A surface that mixes exposed leucines with glutamates poses an awkward chemical problem. Leucines reward a partner that shields them from water, whereas carboxylates are costly to bury without a hydrogen bond or a countercharge. A helical site on antibiotic biosynthesis monooxygenase from Oceanospirillales presents this mixture, and the binder facing it is a nanobody.

Target sequence: MYVVIFTANIKELDQHYISLADTLRQRAIEIYGCTEFISTSQSKREVALSYWPSLESIKRWKADELHLEAQELGKLSWYRGYRVQVCEVLHSYSD

Starting nanobody: EVQLVESGGGVVQPGGSLRLSCVASRISESIDMLAWYRQTPGNQRDWLATIFRLGYKLYADSVKGRFTVSRDNAKNTVYLQMNSLRPEDTALYYCRDHEYGYWGQGTLVTVSS

Predicted structure:
Amino acid sequence: MYVVIFTANIKELDQHYISLADTLRQRAIEIYGCTEFISTSQSKREVALSYWPSLESIKRWKADELHLEAQELGKLSWYRGYRVQVCEVLHSYSD
Amino acid sequence: EVQLVESGGGVVQPGGSLRLSCVASRISESIDMLAWYRQTPGNQRDWLATIFRLGYKLYADSVKGRFTVSRDNAKNTVYLQMNSLRPEDTALYYCRDHEYGYWGQGTLVTVSS
């Protein structure tokens, strides 16, 4: 199980951003095998976590043409900066 | 440098339809992403619709189901088909090139009985 951690410093958010982000979340889950997608914002920092069964599923998602176009739009319009980390989940438990 | 020219605005009755055009002149590159906005006096420009390079389309909730964006690459033109028009759709309509950030001059749409 892998988690992709997206962290961004937000320049501006609008309905356009919200609509595109929701579309991308749905595509990741429905087409590319993302098992869970959670996001939250604090001040002008956004954090998004997505969970993936394999590195191959993440690779396919990174190559999605709408995802690539949206990343370019985000750099131009909505983010001052962002970071992506791909992590392996070594242990998991819940209550 | 990209120049954008909107056209197709006019006066129409409630319930009517209009088709707006945005023609892009390119100096060096294709336009990948183009969006439509509208503005009423004293307000910020509101996003309406975006068409992406591969044809994916995105709409604001306020126009979903009534407006349709489309593209003719041979003519380097993006269209906004507006159906079931309402008085609150009265505004100056702009297209925008999001890759370079250019705006057109706008075309006026008036919906009145």

Residues are numbered sequentially along each chain, with no antibody numbering scheme. All structures and binding changes here come from computation, and none has been measured at the bench.

In the starting model, the nanobody's framework residue W47 lies against target Q15, H16 and S19. CDR2 supplies most of the other contacts, with M33 of CDR1 and H98 of CDR3 reaching target L73. Each step mutates the parent sequence, meaning the best design so far, and is judged against it. Mutated positions always belong to the nanobody.

## Step 1: L54D/L58I

The L54D/L58I variant brings no predicted gain or loss. In the parent, CDR2 residue L54 rests on target E65, and L58 on target S19, L20 and T23. The variant docks differently, with D54 forming a salt bridge to target K59 and I58 lying against target R60. A tie between different poses says little about either mutation at the original site. The parent sequence stays.

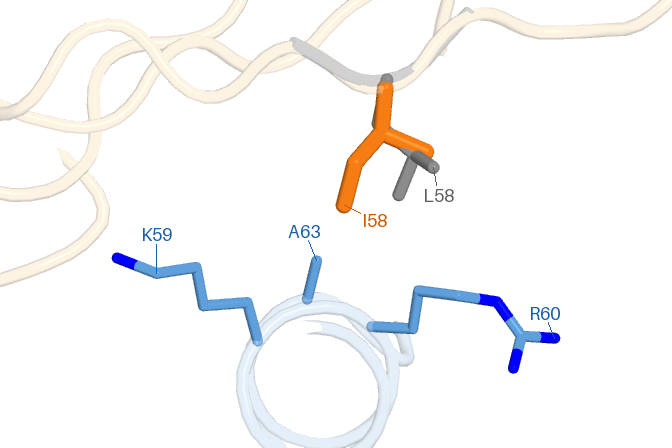
L58I near target K59, R60 and A63, with the old binder laid onto the new pose; the old side chain is gray, the new one orange and the target's residues blue. These views use one predicted model apiece and draw its polar contacts as dashes; the text follows the consensus of the predictions, so the two can differ.

## Step 2: F52L/L54I

Per the model, F52L/L54I probably lowers affinity for the target. The parent's F52, in CDR2, spans target L20, L66, E69 and L73, while L54 meets E65. The variant cannot be placed reliably. Leucine may cover that patch less well than an aromatic ring, though the branched isoleucine could also be responsible. Neither is kept.

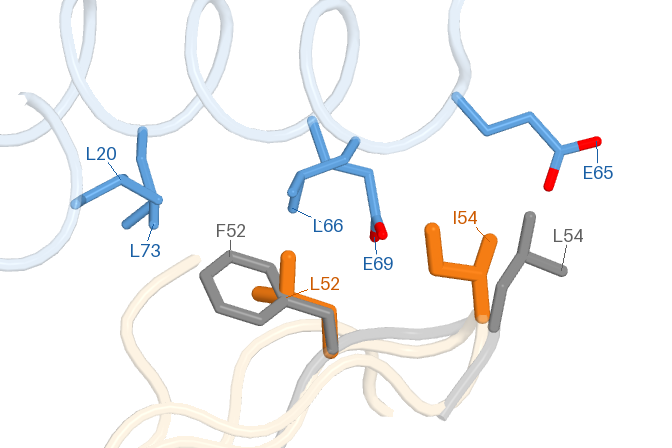
F52L/L54I with target L20, E65, L66, E69 and L73.

## Step 3: L54G

Against the target, the L54G form is predicted to perform better than the parent sequence. Leucine pressed against target E65, whereas glycine only grazes E65 and E69. A hydrocarbon side chain is a poor partner for a carboxylate, so removing it may leave the glutamate better hydrated, and glycine may also ease the turn of CDR2. L54G joins the parent sequence.

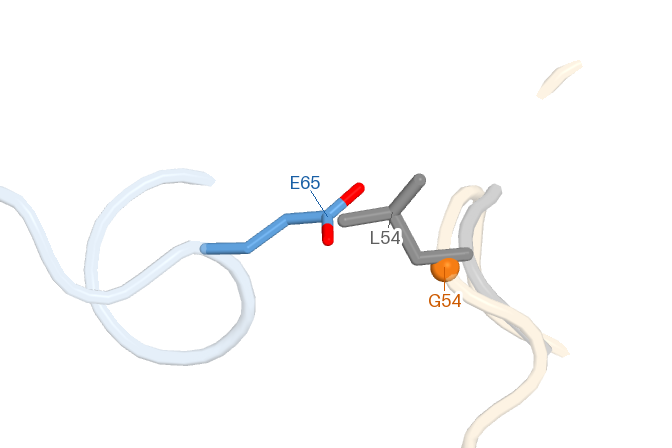
L54G beside target E65.

## Step 4: T50S/L58T

For this binder, T50S/L58T is predicted to hinder binding severely. The parent's T50, in CDR2, both hydrogen-bonds to target H16 and nestles against it, and L58 covers target S19 and L20. No dependable pose emerges for the variant. Serine keeps the hydroxyl but loses a methyl, and threonine is shorter and more polar than leucine, so either could weaken the packing. Both are discarded.

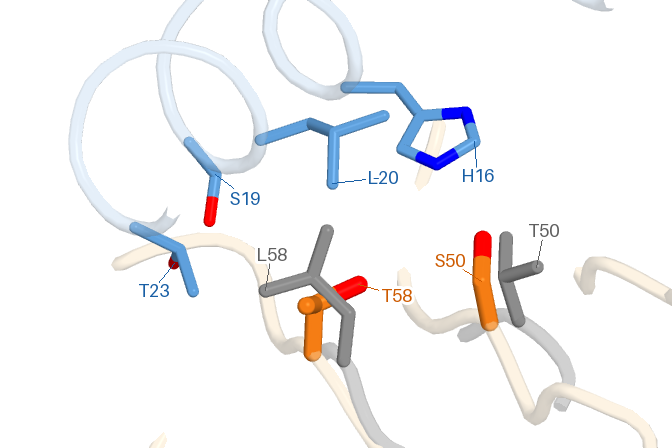
T50S/L58T with target H16, S19, L20 and T23.

## Step 5: Y56W

The Y56W variant is one to drop, as it is expected to bind the target worse. Y56, in CDR2, lies across target T23 and L66, but with tryptophan the model settles on no clear arrangement. Both residues are aromatic, so the larger ring system or the missing hydroxyl may be the difficulty.

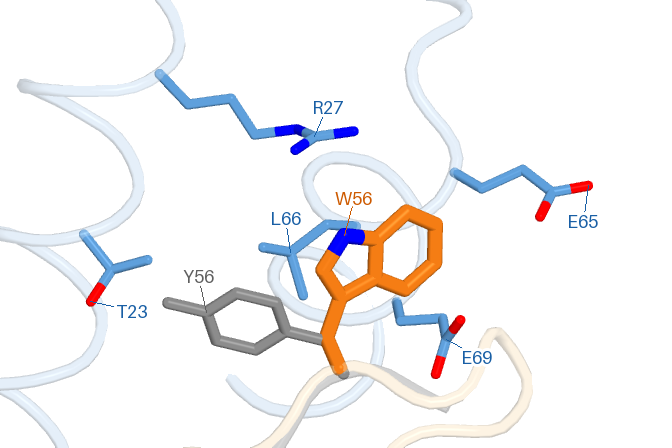
Y56W with target T23, R27, E65, L66 and E69.

## Step 6: T50Y/L58K

Per the model, T50Y/L58K probably lowers affinity sharply. The pair replaces the threonine bonded to target H16 and the leucine covering S19 and L20, and the docking becomes uncertain. Tyrosine may crowd the histidine, and lysine would bring a charge to an uncharged patch, but their effects cannot be separated. The parent sequence is unchanged.

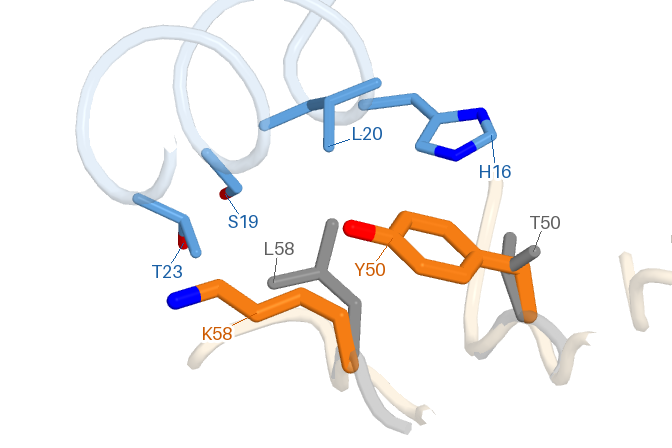
T50Y/L58K near target H16, S19, L20 and T23, with the variant laid onto the earlier design's pose.

## Step 7: Y56Q

The Y56Q form is modelled to perform worse than the parent sequence and is set aside. Glutamine still reaches target L66 but gives up T23, which the nanobody's L58 now touches. With a larger ring and a flexible amide both faring worse, tyrosine seems to offer a suitable size and shape for spanning T23 and L66.

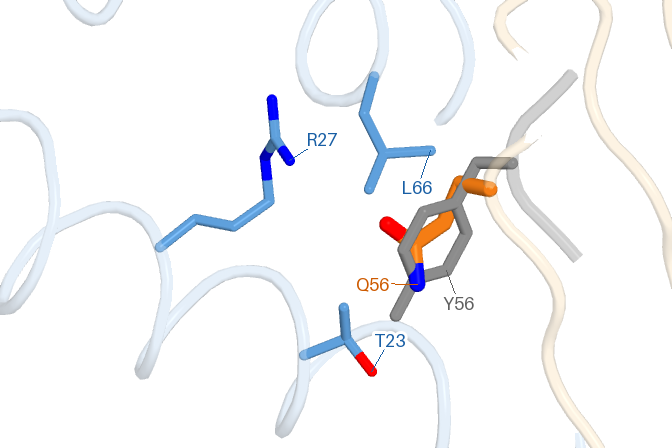
Y56Q with target T23, R27 and L66.

## Step 8: L58I/R96Y

For this binder, L58I/R96Y is predicted to be binding-neutral. Isoleucine keeps the contact with target L20 and trades S19 for T23. In CDR3, R96 only brushed target S77, and tyrosine finds no lasting partner. Position 58 appears to accept another aliphatic residue of the same size, although offsetting effects are possible. The parent sequence stays.

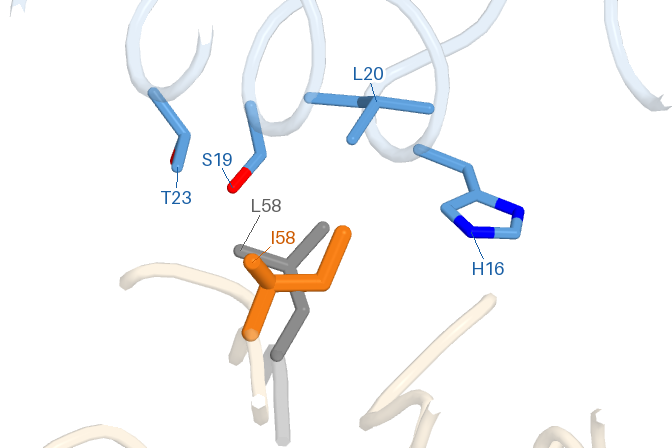
L58I with target H16, S19, L20 and T23.

## Step 9: M33R

The M33R variant is a clear drop, with much worse predicted binding. In the current parent, M33 of CDR1 lies against target E69, so arginine might look like a natural salt-bridge partner. Yet the variant has no trustworthy pose. Methionine also sat against target L73 in the starting model, suggesting a partly nonpolar space that suits a bulky charged group poorly.

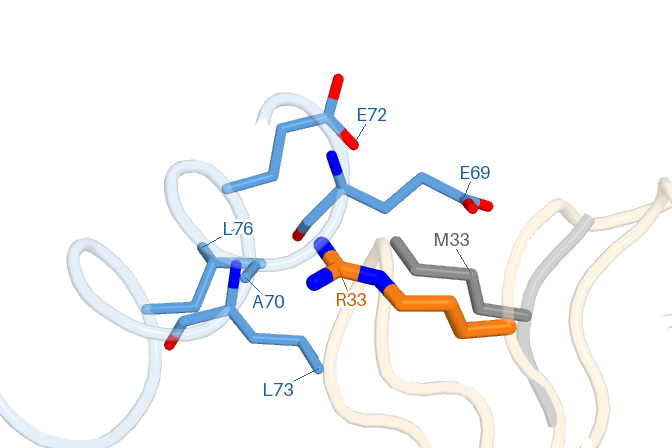
M33R near target E69, A70, E72, L73 and L76, with the variant laid onto the earlier design's pose.

## Step 10: R53G/E99K

Per the model, R53G/E99K probably boosts affinity. R53, in CDR2, lay against target E69 and formed salt bridges with E69 and E72. Glycine gives these up but keeps the backbone hydrogen bond to E69, and the nanobody's G54 adds its own.

In CDR3, E99 skimmed target L76, and K99 lightly touches E72 and L76. Reversing this charge near an acidic surface could help, as could the closer backbone grip, but the pair does not reveal which matters. Both enter the parent sequence.

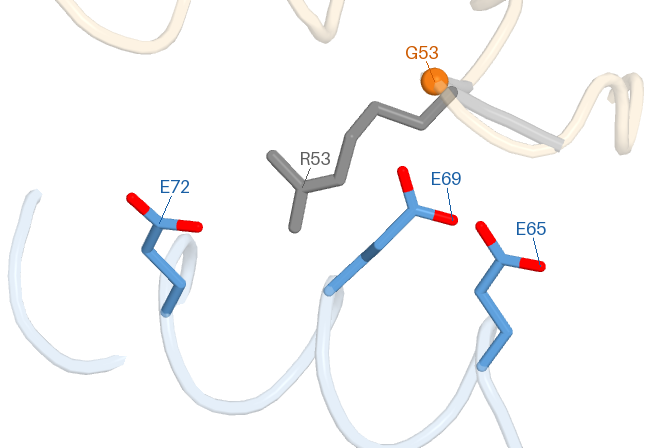
R53G with target E65, E69 and E72.

## Step 11: G53N/L58N

Against the target, the G53N/L58N form is predicted to perform far worse than the parent sequence. N53 retains the backbone bond to target E69. N58 hydrogen-bonds to target S19 but loses leucine's packing against S19 and L20, and the nanobody's D32 now sits near the like-charged E69. The new bond may be poor compensation for lost hydrophobic cover, though N53 could share the blame. Neither is kept.

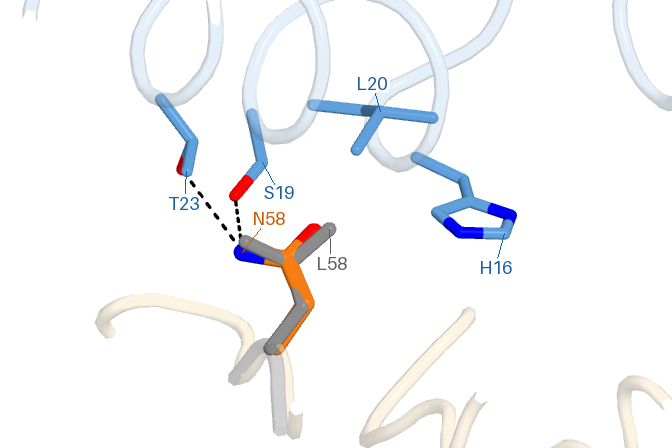
L58N with target H16, S19, L20 and T23.

## Step 12: Y59P/H98L

For this binder, Y59P/H98L is predicted to help binding. Y59, in CDR2, had only a glancing contact with target S19, and proline has no consistent one. In CDR3, H98 touched target H16 and L73, while leucine rests on L73 alone.

Leucine against leucine is a good hydrophobic match, and proline may stiffen the backbone, but neither can be credited separately. The gain comes even though the nanobody's D32 approaches target E69. Both mutations are carried forward.

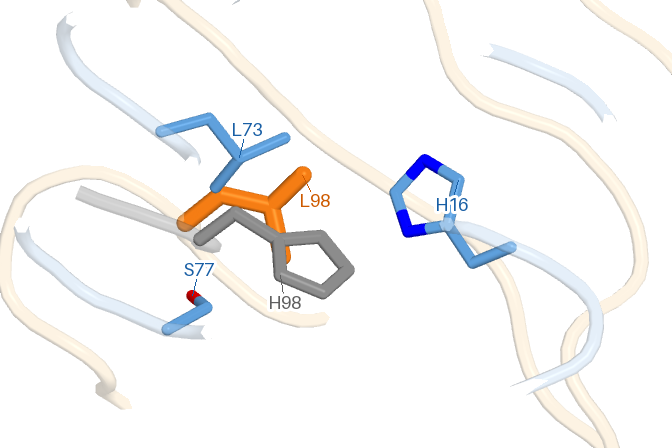
H98L with target H16, L73 and S77.

## Step 13: T50Q/G53N

The T50Q/G53N variant is dropped for weaker predicted binding. Q50 still hydrogen-bonds to target H16 but lacks threonine's close packing. N53 keeps the backbone bond to target E69 and adds a further bond and contact there, while the nanobody's G54 loses its own bond to E69.

Elsewhere, the nanobody's K99 settles against target L76, and D32 moves clear of E69 and E72. These apparent benefits may be outweighed by the looser fit at H16 or the lost backbone bond.

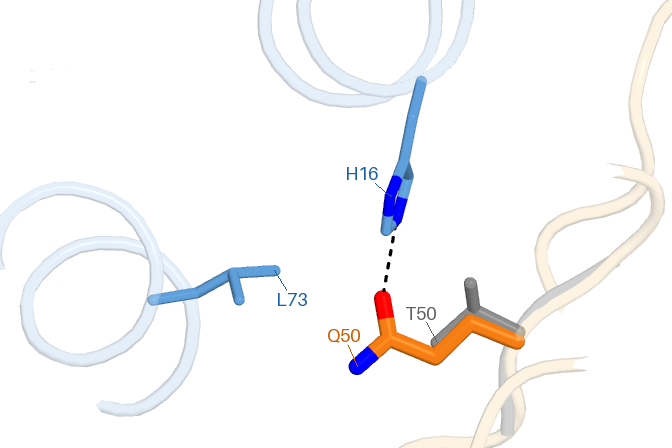
T50Q with target H16 and L73.

## Step 14: L98A

Per the model, L98A probably lowers affinity. Leucine sat firmly against target L73, whereas alanine scarcely reaches L73 and S77. The nanobody's K99 gains contact with target E72 and L76, evidently without making up the difference. This single mutation suggests that position 98 needs enough bulk to cover L73, and leucine stays.

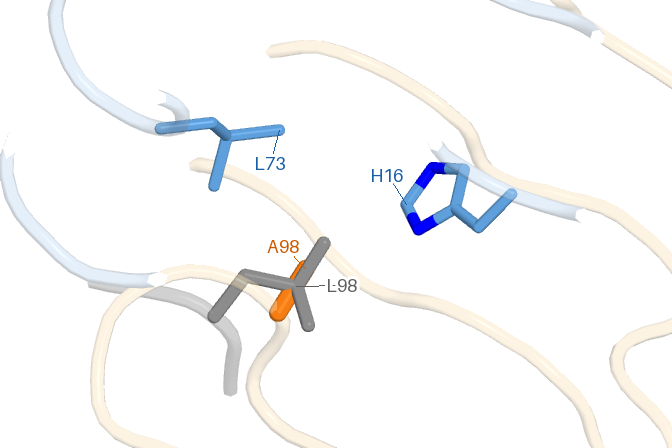
L98A with target H16 and L73.

## Step 15: F52Q

The F52Q form is computed to perform far worse than the parent sequence. Phenylalanine bridged target L20, L66 and E69, and with glutamine the complex has no well-defined pose. A polar amide is probably a poor substitute for a flat hydrophobic ring between leucines. F52 is retained.

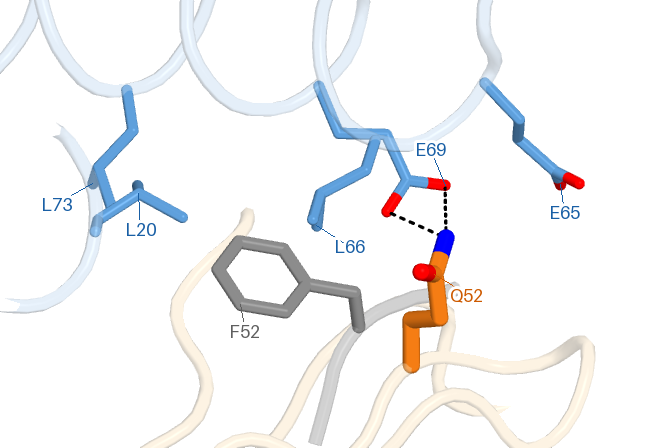
F52Q with target L20, E65, L66, E69 and L73.

## Step 16: G54R/L58I

For this binder, G54R/L58I is predicted to hinder binding greatly. R54 forms a salt bridge with target E65 and leans on E65 and E69, but glycine's backbone bond to E69 disappears. I58 keeps target S19 and L20 and adds T23. Because L58I appeared in neutral variants earlier, arginine is the likelier cause, perhaps by pushing the loop backbone out of place. The parent sequence stays.

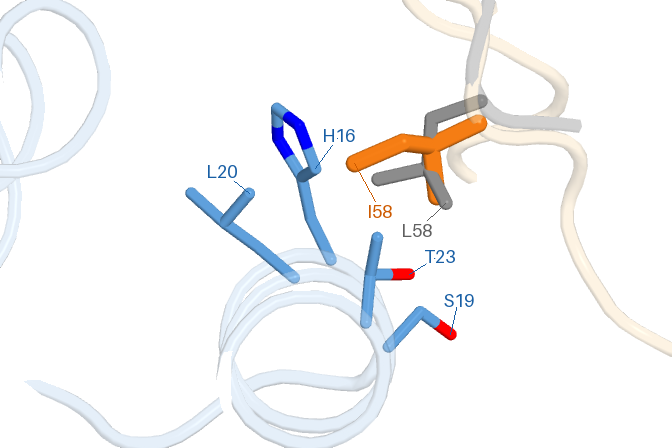
L58I with target H16, S19, L20 and T23.

## Step 17: G53R

The G53R variant shows neither gain nor loss in predicted binding, so glycine stays. Restoring arginine preserves the backbone bond to target E69 and recovers the packing there, along with the salt bridges to E69 and E72. Exposed salt bridges often barely repay the cost of shedding water and fixing a long side chain. The tie hints that E99K mattered in step 10, although the parent has changed since then.

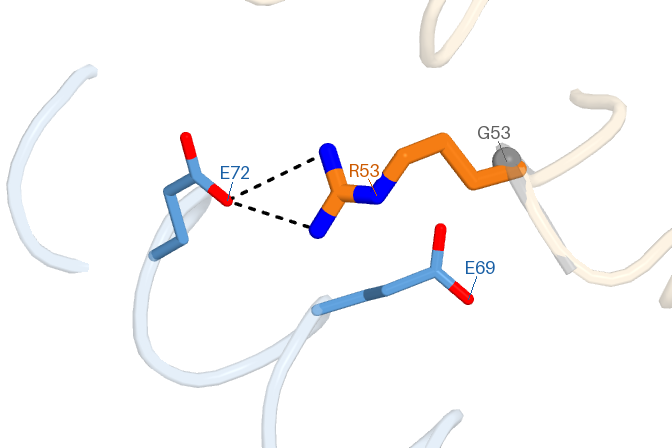
G53R with target E69 and E72.

## Step 18: F52L/G54A

Per the model, F52L/G54A probably lowers affinity a great deal. L52 keeps target E69 but loses L20 and L66, and the nanobody's M33 slips off target L73. A54 preserves the backbone bond to E69 and adds contact with E65. Lost hydrophobic cover would fit the other results at position 52, though alanine's methyl beside a glutamate may contribute. Neither is kept.

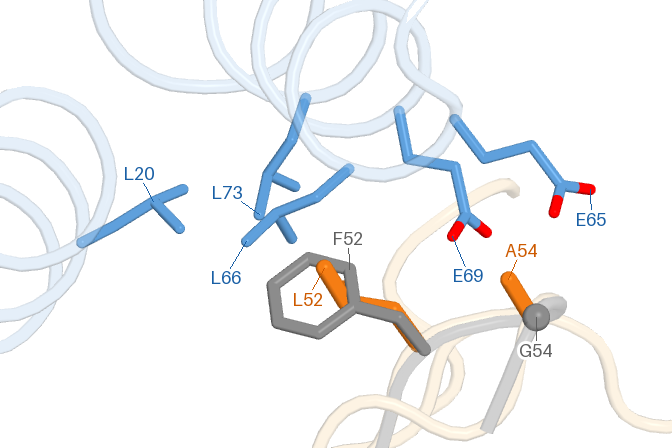
F52L/G54A with target L20, E65, L66, E69 and L73.

## The resulting design

The best design is the one from step 12, carrying R53G, L54G, Y59P, H98L and E99K. It is predicted to bind far better than the starting nanobody, and its interface is modelled with confidence.

Final nanobody: EVQLVESGGGVVQPGGSLRLSCVASRISESIDMLAWYRQTPGNQRDWLATIFGGGYKLPADSVKGRFTVSRDNAKNTVYLQMNSLRPEDTALYYCRDLKYGYWGQGTLVTVSS

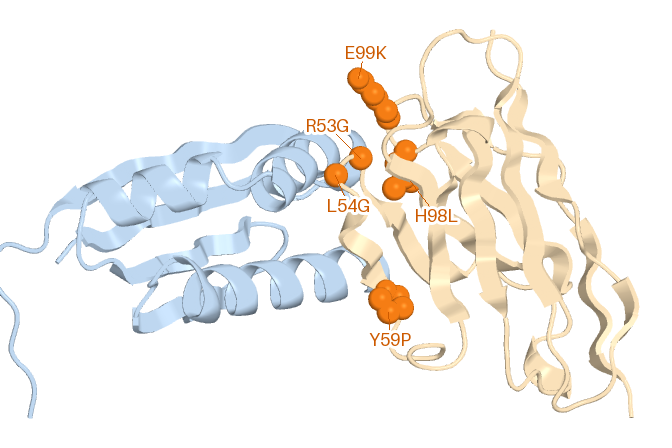
The final complex, with the target pale blue, the binder pale orange and the side chains that differ from the start as orange spheres.

## What this target wants

The predictions favor hydrophobic cover for the target's leucines. On the nanobody, that means phenylalanine at 52 across L20 and L66, tyrosine at 56 over T23 and L66, leucine or perhaps isoleucine at 58 against L20, and methionine at 33 and leucine at 98 against L73. Around target H16, the models favor keeping compact T50, which both bonds and packs. The nanobody's W47 also lies there but is never varied.

At the acidic edge, they favor backbone hydrogen bonds from positions 53 and 54 to target E69. Glycine is preferred at 54, while glycine and arginine do equally well at 53. K99 and P59 belong to improved variants but are not tested alone, and the nanobody's D32 remains an untested possible repulsion near target E69 and E72.

The predictions argue against shrinking the hydrophobic side chains or making them polar, against tryptophan at 56 and arginine at 33, and against trading packing or a backbone bond for a surface salt bridge.